# Fitting a Small Helical Binder to Transport and Golgi Organisation 2

The target is Transport and Golgi organisation 2, from Actinomycetota; the sequence used here may be one domain of it.

Target sequence: MCTVLLRFEPGAPWPLLVAAVRDEFVGRPWRPPAPHWPGTTYVGGIDLIGGGTWLAVDPGAPAFAALLNGPPLPATAAARPTRGTLVLSALETGRAPADASAYDAFHLLLGTLDRCDLWSWTGDEYTHREVPPGAHIVVNLGLDTTADPLIAHFAPLLAAAGDPDPKPGRPTADAWEAWIPLLDGDGLDPADDRALIVAREDRGAPYGSTSATLLALRDGAVRYDFTGNPGPDAVWREIPV

The binder is a 65-residue minibinder.

Starting binder sequence: MRKRSDFSEDEILILRGLLQYYRHKEGVFEDVEDPDEALDLFLDWVDENFDLEEALEDFIRYLNR

The predicted pose of the binder on its target:
Amino acid sequence: MCTVLLRFEPGAPWPLLVAAVRDEFVGRPWRPPAPHWPGTTYVGGIDLIGGGTWLAVDPGAPAFAALLNGPPLPATAAARPTRGTLVLSALETGRAPADASAYDAFHLLLGTLDRCDLWSWTGDEYTHREVPPGAHIVVNLGLDTTADPLIAHFAPLLAAAGDPDPKPGRPTADAWEAWIPLLDGDGLDPADDRALIVAREDRGAPYGSTSATLLALRDGAVRYDFTGNPGPDAVWREIPV
Amino acid sequence: MRKRSDFSEDEILILRGLLQYYRHKEGVFEDVEDPDEALDLFLDWVDENFDLEEALEDFIRYLNR
């Protein structure tokens, strides 16, 4: 995943509001959010290459976890292990792995109604921090990276987006209000350095925003919306939880 | 030798990703509109040019870079 927009306010009507965009090779095989992992209550998309995910929710907690790619690391002779199971492990154990040194760079978010944690592996440093209450954006350079053009553009928009009331069963546009125009890409060209919704070629193959998620957690409720075609023409679907 | 009907639903999704990778990389089957026909032709093409397991390994290495 490449971008997470987060509003975290313990004690608010919805303590966690999350918007996430997954950028990937268009041909990378995956399935939309569902309970793909027998023996668990977890709901999320599944990456068919490793059987893992980029974002999942535990509706019973409630809790969510999300994995973002960090900065690219130099190629190695031996392939690095997939990061695809780290989301599920975080939901199960409440933490990231103690040793990240074998993995490609990543950011791992774990959010509950009272606490949001971020583990960041850059290839050089492995850090853990508690994310303070407020509005935040995570990109592949990390949390609230001031040099990032996407953050510079979207951080004020996220702050101004208001407090939606995304109760289960409401139509997505009514449930999320001003968060929808953010996830439609705010009219930016997909090739713009500021763009949240992207489309380009990478290493000779089509690469871009293959899905987007809207997620809200409160005591006794989870609201989960998903689109497999992010952008101005997105078709959103409420995911049963 | 192998056909679409020999694969599970998940395996078909993986094979469609593999087809898209090779369609872009090698320029093959770009003019075939029916996605099922394109996949059938692709499976024959892979078997004639290299084995499917080798093609999948190449695709996975590409995806993990």
């Amino acid at each position: 995943m490449c971008t997470v927009l987060l509003r975290f306010e313990p004690g608010a009507p919805w303590p966690l509001l999350v918007a996430a965009v997954r950028d990937e090779f268009v041909g990378r095989p995956w399935r939309p959010p569902a309970p793909h992992w027998p023996g668990t209550t977890y709901v999320g998309g599944i990456d068919l290459i490793g059987g893992g995910t980029w974002l999942a929710v535990d509706p019973g907690a409630p809790a969510f976890a999300a994995l973002l790619n960090g900065p690219p690391l130099p190629a190695t002779a031996a392939a690095r292990p997939t990061r695809g199971t780290l989301v599920l492990s975080a939901l199960e154990t409440g933490r990231a792995p103690a040793d990240a040194s074998a993995y490609d760079a990543f950011h791992l978010l774990l959010g509950t109604l009272d606490r949001c944690d971020l583990w960041s592996w850059t290839g050089d440093e492995y850090t853990h921090r508690e994310v303070p209450p407020g509005a935040h954006i995570v990109v592949n350079l990390g949390l609230d990276t001031t040099a990032d053009p996407l953050i510079a553009h979207f951080a004020p928009l996220l702050a101004a987006a208001g407090d939606p009331d995304p109760k289960p069963g409401r139509p997505t546009a009514d449930a999320w209000e001003a968060w929808i125009p953010l996830l439609d890409g705010d009219g930016l060209d997909p090739a713009d350095d500021r763009a949240l919704i992207v489309a380009r070629e990478d290493r000779g193959a089509p690469y871009g925003s293959t899905s987007a998620t809207l997620l809200a957690l409160r005591d006794g409720a989870v609201r989960y919306d998903f689109t497999g075609n992010p952008g101005p023409d997105a078709v959103w679907r409420e995911i049963p939880v | 030798m192998r056909k679409r009907s020999d694969f599970s639903e998940d395996e078909i999704l993986i094979l469609r990703g593999l087809l898209q990778y090779y369609r872009h990389k090698e320029g093959v089957f770009e003019d075939v509109e029916d996605p099922d026909e394109a996949l059938d032709l692709f499976l024959d093409w892979v078997d004639e040019n290299f084995d499917l397991e080798e093609a999948l390994e190449d695709f996975i290495r590409y995806l993990n870079r």

The site on the target poses a mixed chemical problem. Greasy residues (F25, P29, L48, I49, A205 and P206) offer surfaces that want to be covered, while three arginines (R28, R31 and R203) carry positive charge among them. A binder has to bury the first group without leaving the second poorly matched. Much of the site is loop, with F25, D202, A205 and P206 in strands.

The starting binder meets this surface mainly with two helices. On helix 1, E9 and D10 form salt bridges with the target's R31, L13 and I14 pack around P29, R31 and L48, and H24 reaches the edge formed by G204, A205 and P206. On helix 3, F59 packs on P29, Y62 lies against F25, R203 and A205, and L63 packs on F25, R28 and I49.

Both the structures and the binding outcomes below are computed from models, and none has been tested by experiment. Each mutant is compared with the baseline, meaning the best design so far.

## G17->Y

Provided G17->Y is present, the binder's hold on the target is predicted to loosen. G17 sits on helix 1 and makes only slight contact with the target's G27. The tyrosine that replaces it has no reliably modelled position. Glycine has no side chain, so a likely difficulty is finding room for a large aromatic ring here. The baseline keeps G17.

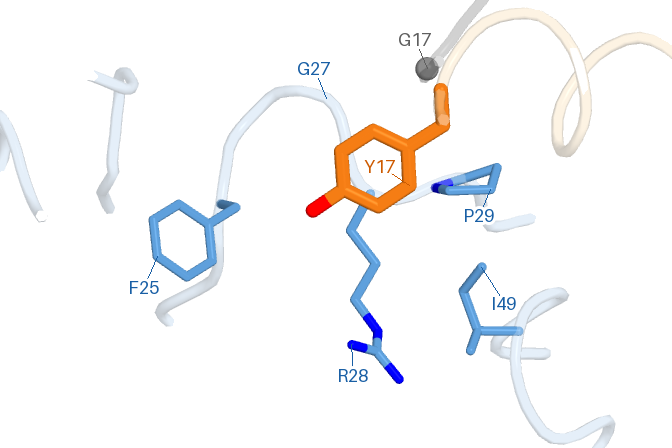
G17->Y in close-up, with the old residue in gray, the new side chain in orange and the target's F25, G27, R28, P29 and I49 in blue. These views use one predicted model apiece and draw its polar contacts as dashes; the discussion ignores those that don't recur across predictions.

## D10->A, Y62->R and R65->E

D10->A, Y62->R and R65->E together vs. the baseline (predicted binding): a large advantage to the baseline. In the baseline, D10 on helix 1 pairs with the target's R31 and packs on L48. Y62 on helix 3 packs on F25, R203 and A205, its side chain hydrogen-bonds to the backbone of D202, and its own backbone hydrogen-bonds to R203. R65, in the loop at the end of the chain, only grazes R203. None of the three new residues settles into a dependable modelled position. Alanine cannot replace D10's charge, and arginine at 62 puts a positive charge near R203, so either could plausibly hurt, but the combination does not show how the loss is shared. All three mutations are dropped.

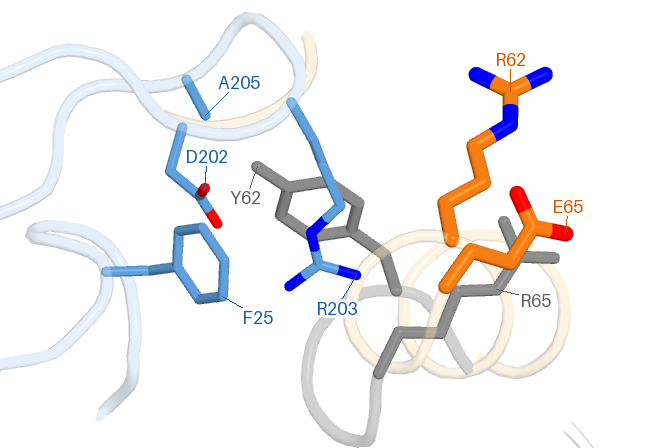
Y62->R and R65->E, laid onto the earlier design's pose, beside the target's F25, D202, R203 and A205.

## I14->E

When introduced into this binder, I14->E is predicted to impair binding to the target severely. I14, on helix 1, packs on the target's P29 and L48. The glutamate has no clear modelled placement, so neither contact can be counted on. The probable reason is polarity: a charged side chain is a poor substitute for a greasy one against proline and leucine. The baseline retains I14.

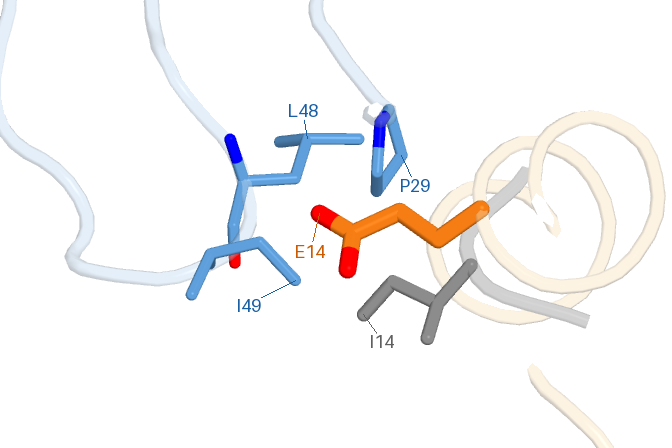
I14->E, laid onto the earlier design's pose, near the target's P29, L48 and I49.

## L63->D

Flagging L63->D — by prediction, probably much looser than the baseline. L63 on helix 3 packs on the target's F25, R28 and I49, and its backbone hydrogen-bonds to R28. With aspartate, the model no longer gives this position a trustworthy arrangement. Aspartate could in principle suit an arginine, but it is short and charged, and likely gives up the greasy cover over F25 and I49. L63 stays in the baseline.

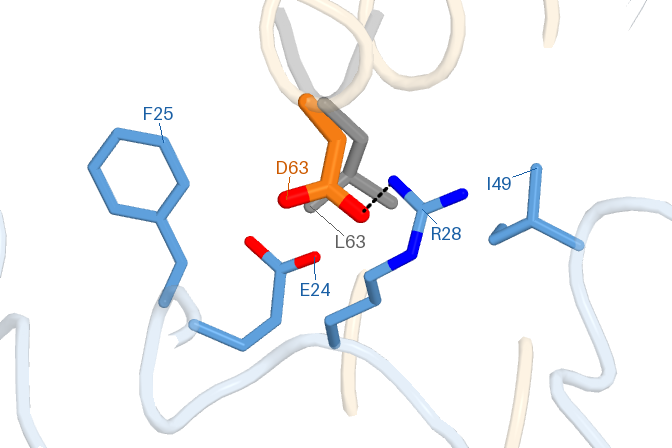
L63->D in close-up, with the target's E24, F25, R28 and I49.

## R65->I

Provided R65->I is present, the binder's hold on the target is predicted to stay about the same. The original R65 barely meets the target's R203, whereas I65 packs on it. Elsewhere, F59 loses its packing on P29. Isoleucine removes a positive charge from beside another positive charge, but brings no opposite charge to pair with R203, which may be why little changes. A tie does not displace the baseline, so R65 remains.

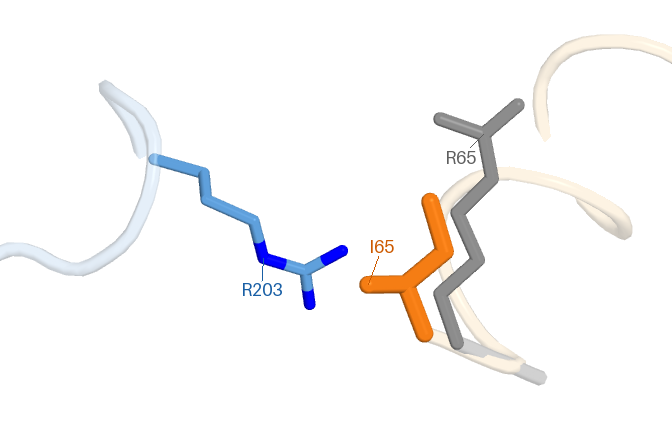
R65->I in close-up, with the target's R203.

## R65->E

R65->E vs. the baseline (predicted binding): advantage to the mutant. The slight contact between R65 and the target's R203 becomes a salt bridge from E65. Nearby, Q20 gains packing on F25, while H24 loses its packing on G204 and its side-chain hydrogen bonds to the backbone of G204 and A205. The likeliest explanation is charge: glutamate is the opposite of R203, where arginine was its like. The gain comes despite the contacts lost at H24. E65 is carried forward into the baseline.

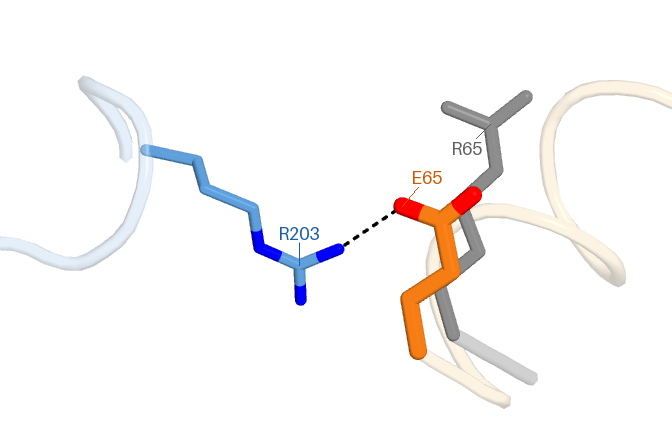
R65->E in close-up, with the target's R203.

## L63->M

When introduced into this binder, L63->M is predicted to impair binding to the target. M63 keeps L63's packing on the target's F25, R28 and I49, adds P29, and preserves the backbone hydrogen bond to R28. Around it the picture is mixed: H24 regains contacts with G204 and Y62 regains A205, but Q20, Y21 and F59 all lose their packing on F25. The thinner cover over F25 may matter, though the contacts as a whole do not settle the question. The baseline keeps L63.

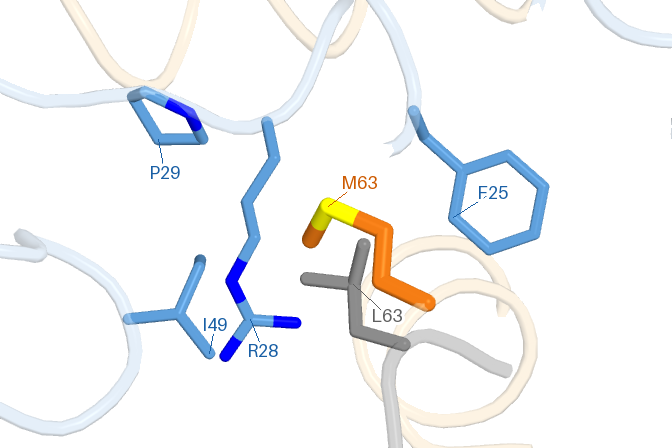
L63->M in close-up, with the target's F25, R28, P29 and I49.

## Q20->E

Flagging Q20->E — by prediction, probably tighter than the baseline. On helix 1, Q20 packs on the target's F25, V26 and G27; E20 retains F25 and G27 but lets go of V26. A shorter contact list does not explain an improvement. The added negative charge may suit a site rich in arginine, but no salt bridge appears for E20, so that remains a guess. E20 joins E65 in the baseline.

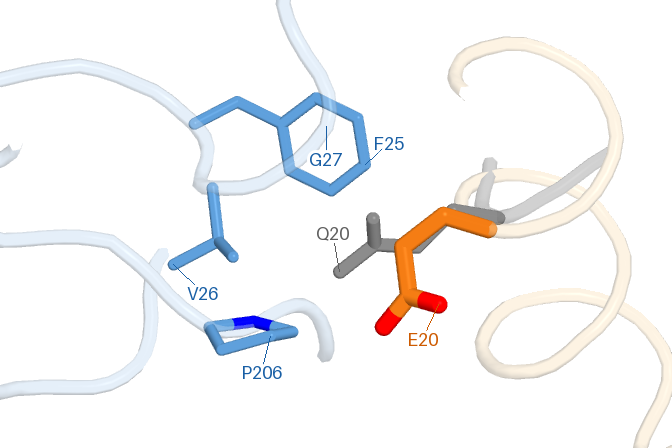
Q20->E in close-up, with the target's F25, V26, G27 and P206.

## F59->M

Provided F59->M is present, the binder's hold on the target is predicted to loosen greatly. F59 on helix 3 packs on the target's F25 and P29. M59 has neither contact and makes only a faint approach to I49. Methionine is greasy too, so the probable loss is the flat aromatic ring that covers phenylalanine and proline. F59 stays.

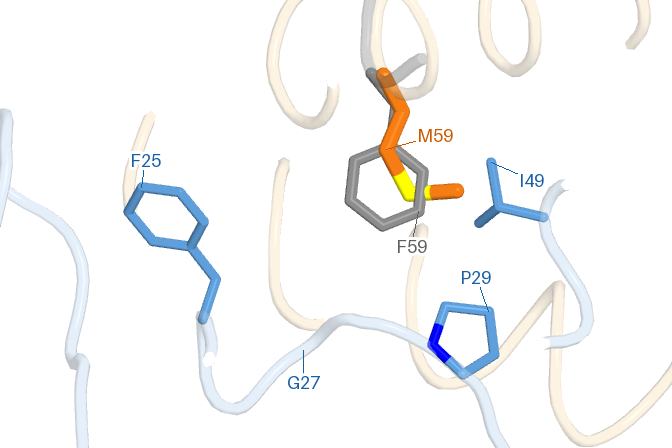
F59->M in close-up, with the target's F25, G27, P29 and I49.

## L13->I

L13->I vs. the baseline (predicted binding): advantage to the mutant. L13 on helix 1 packs on the target's R31 and L48. I13 holds both and adds P29. Leucine and isoleucine have the same atoms in a different branching pattern, so greasiness hardly changes; the extra contact with P29 is a reasonable, if unproven, source of the gain. I13 enters the baseline alongside E20 and E65.

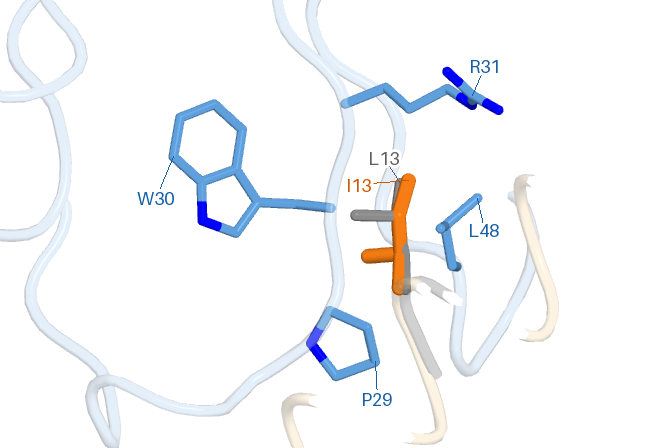
L13->I in close-up, with the target's P29, W30, R31 and L48.

## H24->R

When introduced into this binder, H24->R is predicted to impair binding to the target. H24, on helix 1, packs on the target's A205 and P206, and R24 does the same. Elsewhere, I60 gains packing on I49, while E20 loses F25 and G27, and Y21 loses F25. The mutated position's own contacts are unchanged, so they do not account for the result, and the shifts around it point both ways. The baseline returns to H24.

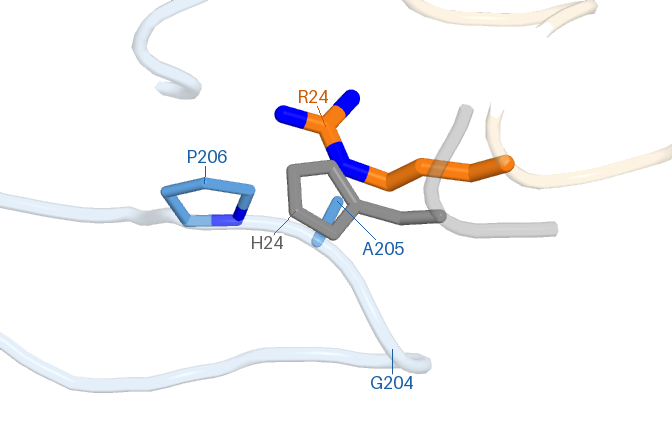
H24->R in close-up, with the target's G204, A205 and P206.

## Y21->E

Flagging Y21->E — by prediction, probably much looser than the baseline. Y21 on helix 1 packs on the target's F25. The glutamate in its place has no well-defined modelled position. Trading an aromatic ring for a charged side chain probably sacrifices cover over a greasy phenylalanine. Y21 is kept.

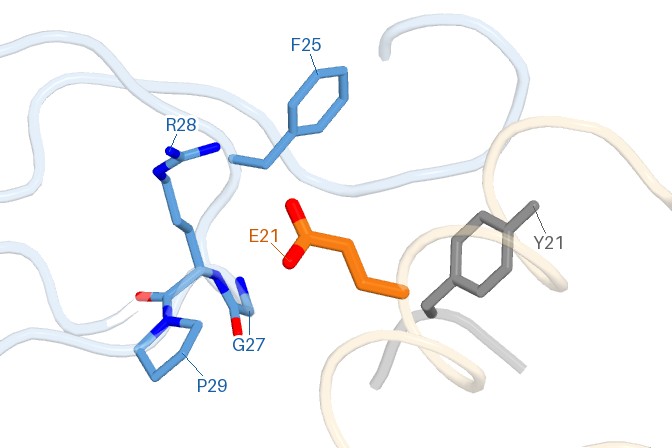
Y21->E in close-up, with the target's F25, G27, R28 and P29.

## D10->W

Provided D10->W is present, the binder's hold on the target is predicted to loosen greatly. D10 forms a salt bridge with the target's R31 and packs on L48. W10 keeps L48 and gains I46, but cannot pair with R31. More greasy contact does not appear to compensate for the missing negative charge. The baseline keeps D10.

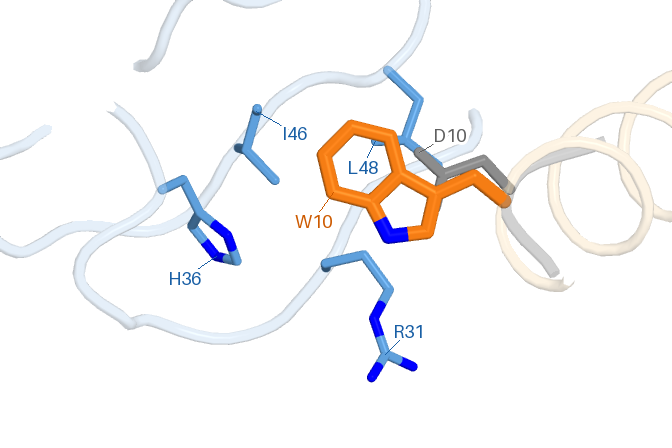
D10->W in close-up, with the target's R31, H36, I46 and L48.

## Y62->M

Y62->M vs. the baseline (predicted binding): advantage to the baseline. Y62 packs on the target's F25 and R203, and its backbone hydrogen-bonds to R203. M62 keeps only the packing on F25. Further off, I14 loses L48, and E20 loses F25 and G27. Methionine has no aromatic ring to lay against R203, which may contribute to the weaker prediction. Y62 remains.

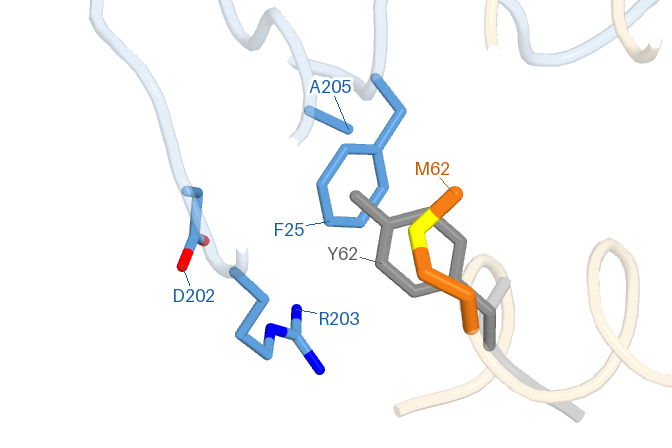
Y62->M in close-up, with the target's F25, D202, R203 and A205.

## F59->M, with I13 in place

When introduced into this binder, F59->M is predicted to impair binding to the target. This is the same mutation as before, now in a baseline that also carries I13. Again F59 gives up its packing on the target's F25 and P29, and M59 barely reaches I49. This time L63 also loses its backbone hydrogen bond to R28. The aromatic ring again seems to be what methionine fails to replace. F59 stays in the baseline.

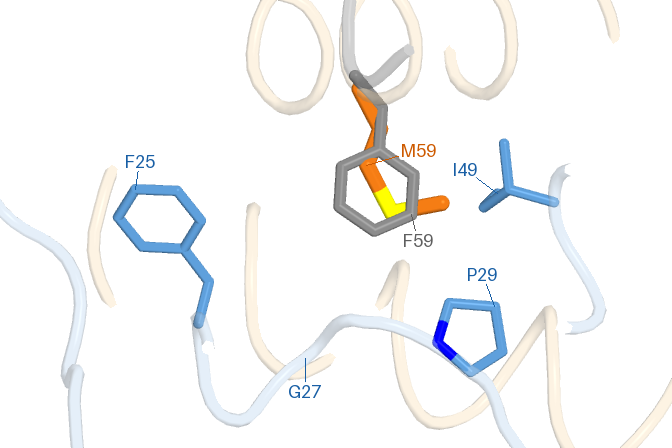
F59->M in the baseline carrying I13, with the target's F25, G27, P29 and I49.

## H24->R, F50->Y and Y62->F

Flagging H24->R, F50->Y and Y62->F together — by prediction, probably tighter than the baseline. R24 keeps P206 on the target but loses A205. Position 50, in a loop, has no steady target contact before or after. F62 retains Y62's packing on F25 and R203 and its backbone hydrogen bond to R203, and adds A205. Elsewhere, I60 gains I49 and N64 gains a hydrogen bond to R28, while E20 and Y21 lose their packing on F25 and E20 also loses G27.

Phenylalanine keeps the aromatic ring without tyrosine's polar hydroxyl, which fits the greasy contacts at 62. Still, H24->R alone is predicted to weaken binding, and the other two are not isolated, so the credit belongs to the set. All three enter the baseline.

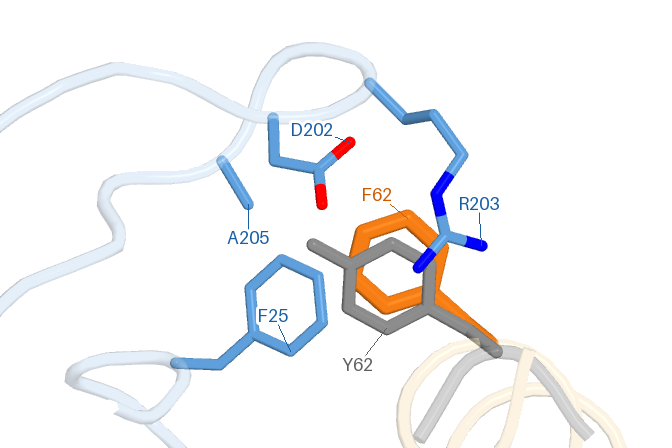
Y62->F in close-up, with the target's F25, D202, R203 and A205.

## L63->A

Provided L63->A is present, the binder's hold on the target is predicted to loosen. L63 packs on the target's F25, R28 and I49. A63 loses all of that packing, though its backbone now hydrogen-bonds to R28. Alanine is probably too small to cover the greasy surface, and the backbone bond does not seem to make up the difference. L63 is retained.

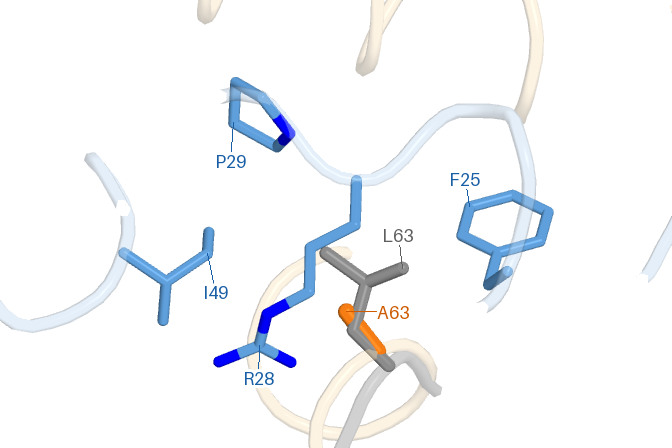
L63->A in close-up, with the target's F25, R28, P29 and I49.

## F59->M, F62->Y and L63->H

F59->M, F62->Y and L63->H together vs. the baseline (predicted binding): a large advantage to the baseline. Before the change, F59 packs on the target's P29; F62 packs on F25, R203 and A205 and hydrogen-bonds to R203 through its backbone; and L63 packs on F25, R28 and I49. Afterwards, none of the three has a dependable modelled position. F59->M is already unfavorable by itself in two earlier baselines, and histidine is more polar than leucine, but the separate shares cannot be read from this mutant. The baseline stands.

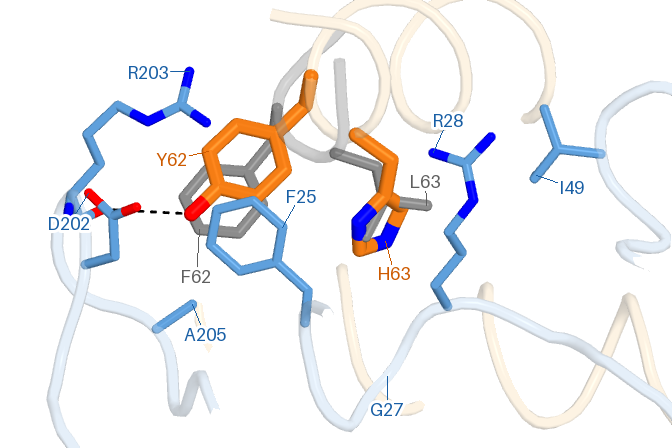
L63->H and F62->Y in close-up, with the target's F25, G27, R28, I49, D202, R203 and A205.

## The best design and what this target wants

The best design overall is the one that combines L13->I, Q20->E, H24->R, F50->Y, Y62->F and R65->E. Its predicted binding is far better than that of the starting binder.

Final binder sequence: MRKRSDFSEDEIIILRGLLEYYRRKEGVFEDVEDPDEALDLFLDWVDENYDLEEALEDFIRFLNE

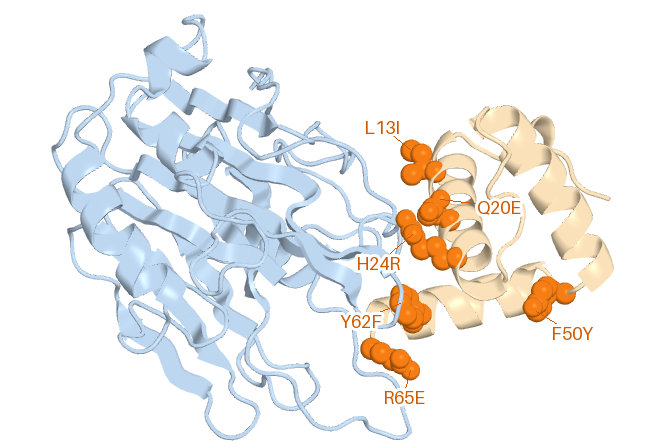
The whole final complex, with the target in pale blue, the binder in pale orange and the side chains that differ from the start as orange spheres.

The predictions favor a binder that matches the target's arginines with acids and covers the greasy surface between them. At position 10, an acid facing R31 is preferred: tryptophan gains greasy contact yet fares far worse. E9 pairs with the same arginine but is never varied, so its importance is only presumed. At position 65, glutamate facing R203 is favored over arginine, while isoleucine merely equals arginine.

Positions 13 and 14 call for greasy side chains against P29 and L48. Isoleucine is favored over leucine at 13, and glutamate at 14 is strongly disfavored. Position 63 wants leucine over F25, R28 and I49. Alanine is too small by this reading, aspartate fares far worse, and even methionine, which keeps the contacts, is predicted to be weaker.

Aromatic rings matter at 21, 59 and 62. Glutamate at 21 and methionine at 59 or 62 all lose ground. Phenylalanine at 62 belongs to the best design, but its advantage over tyrosine is not isolated. Nor is the value of arginine at 24, which is unfavorable alone and favorable only in company, or of tyrosine at 50, which has no steady contact. Glutamate at 20 is favored for reasons the contacts leave open.

The changes to avoid, then, are charges placed against the greasy patches, the loss of the acid facing R31, and flexible or undersized replacements for the rings and leucine of helix 3. Bulk at position 17, where glycine leaves little to spare, is also disfavored.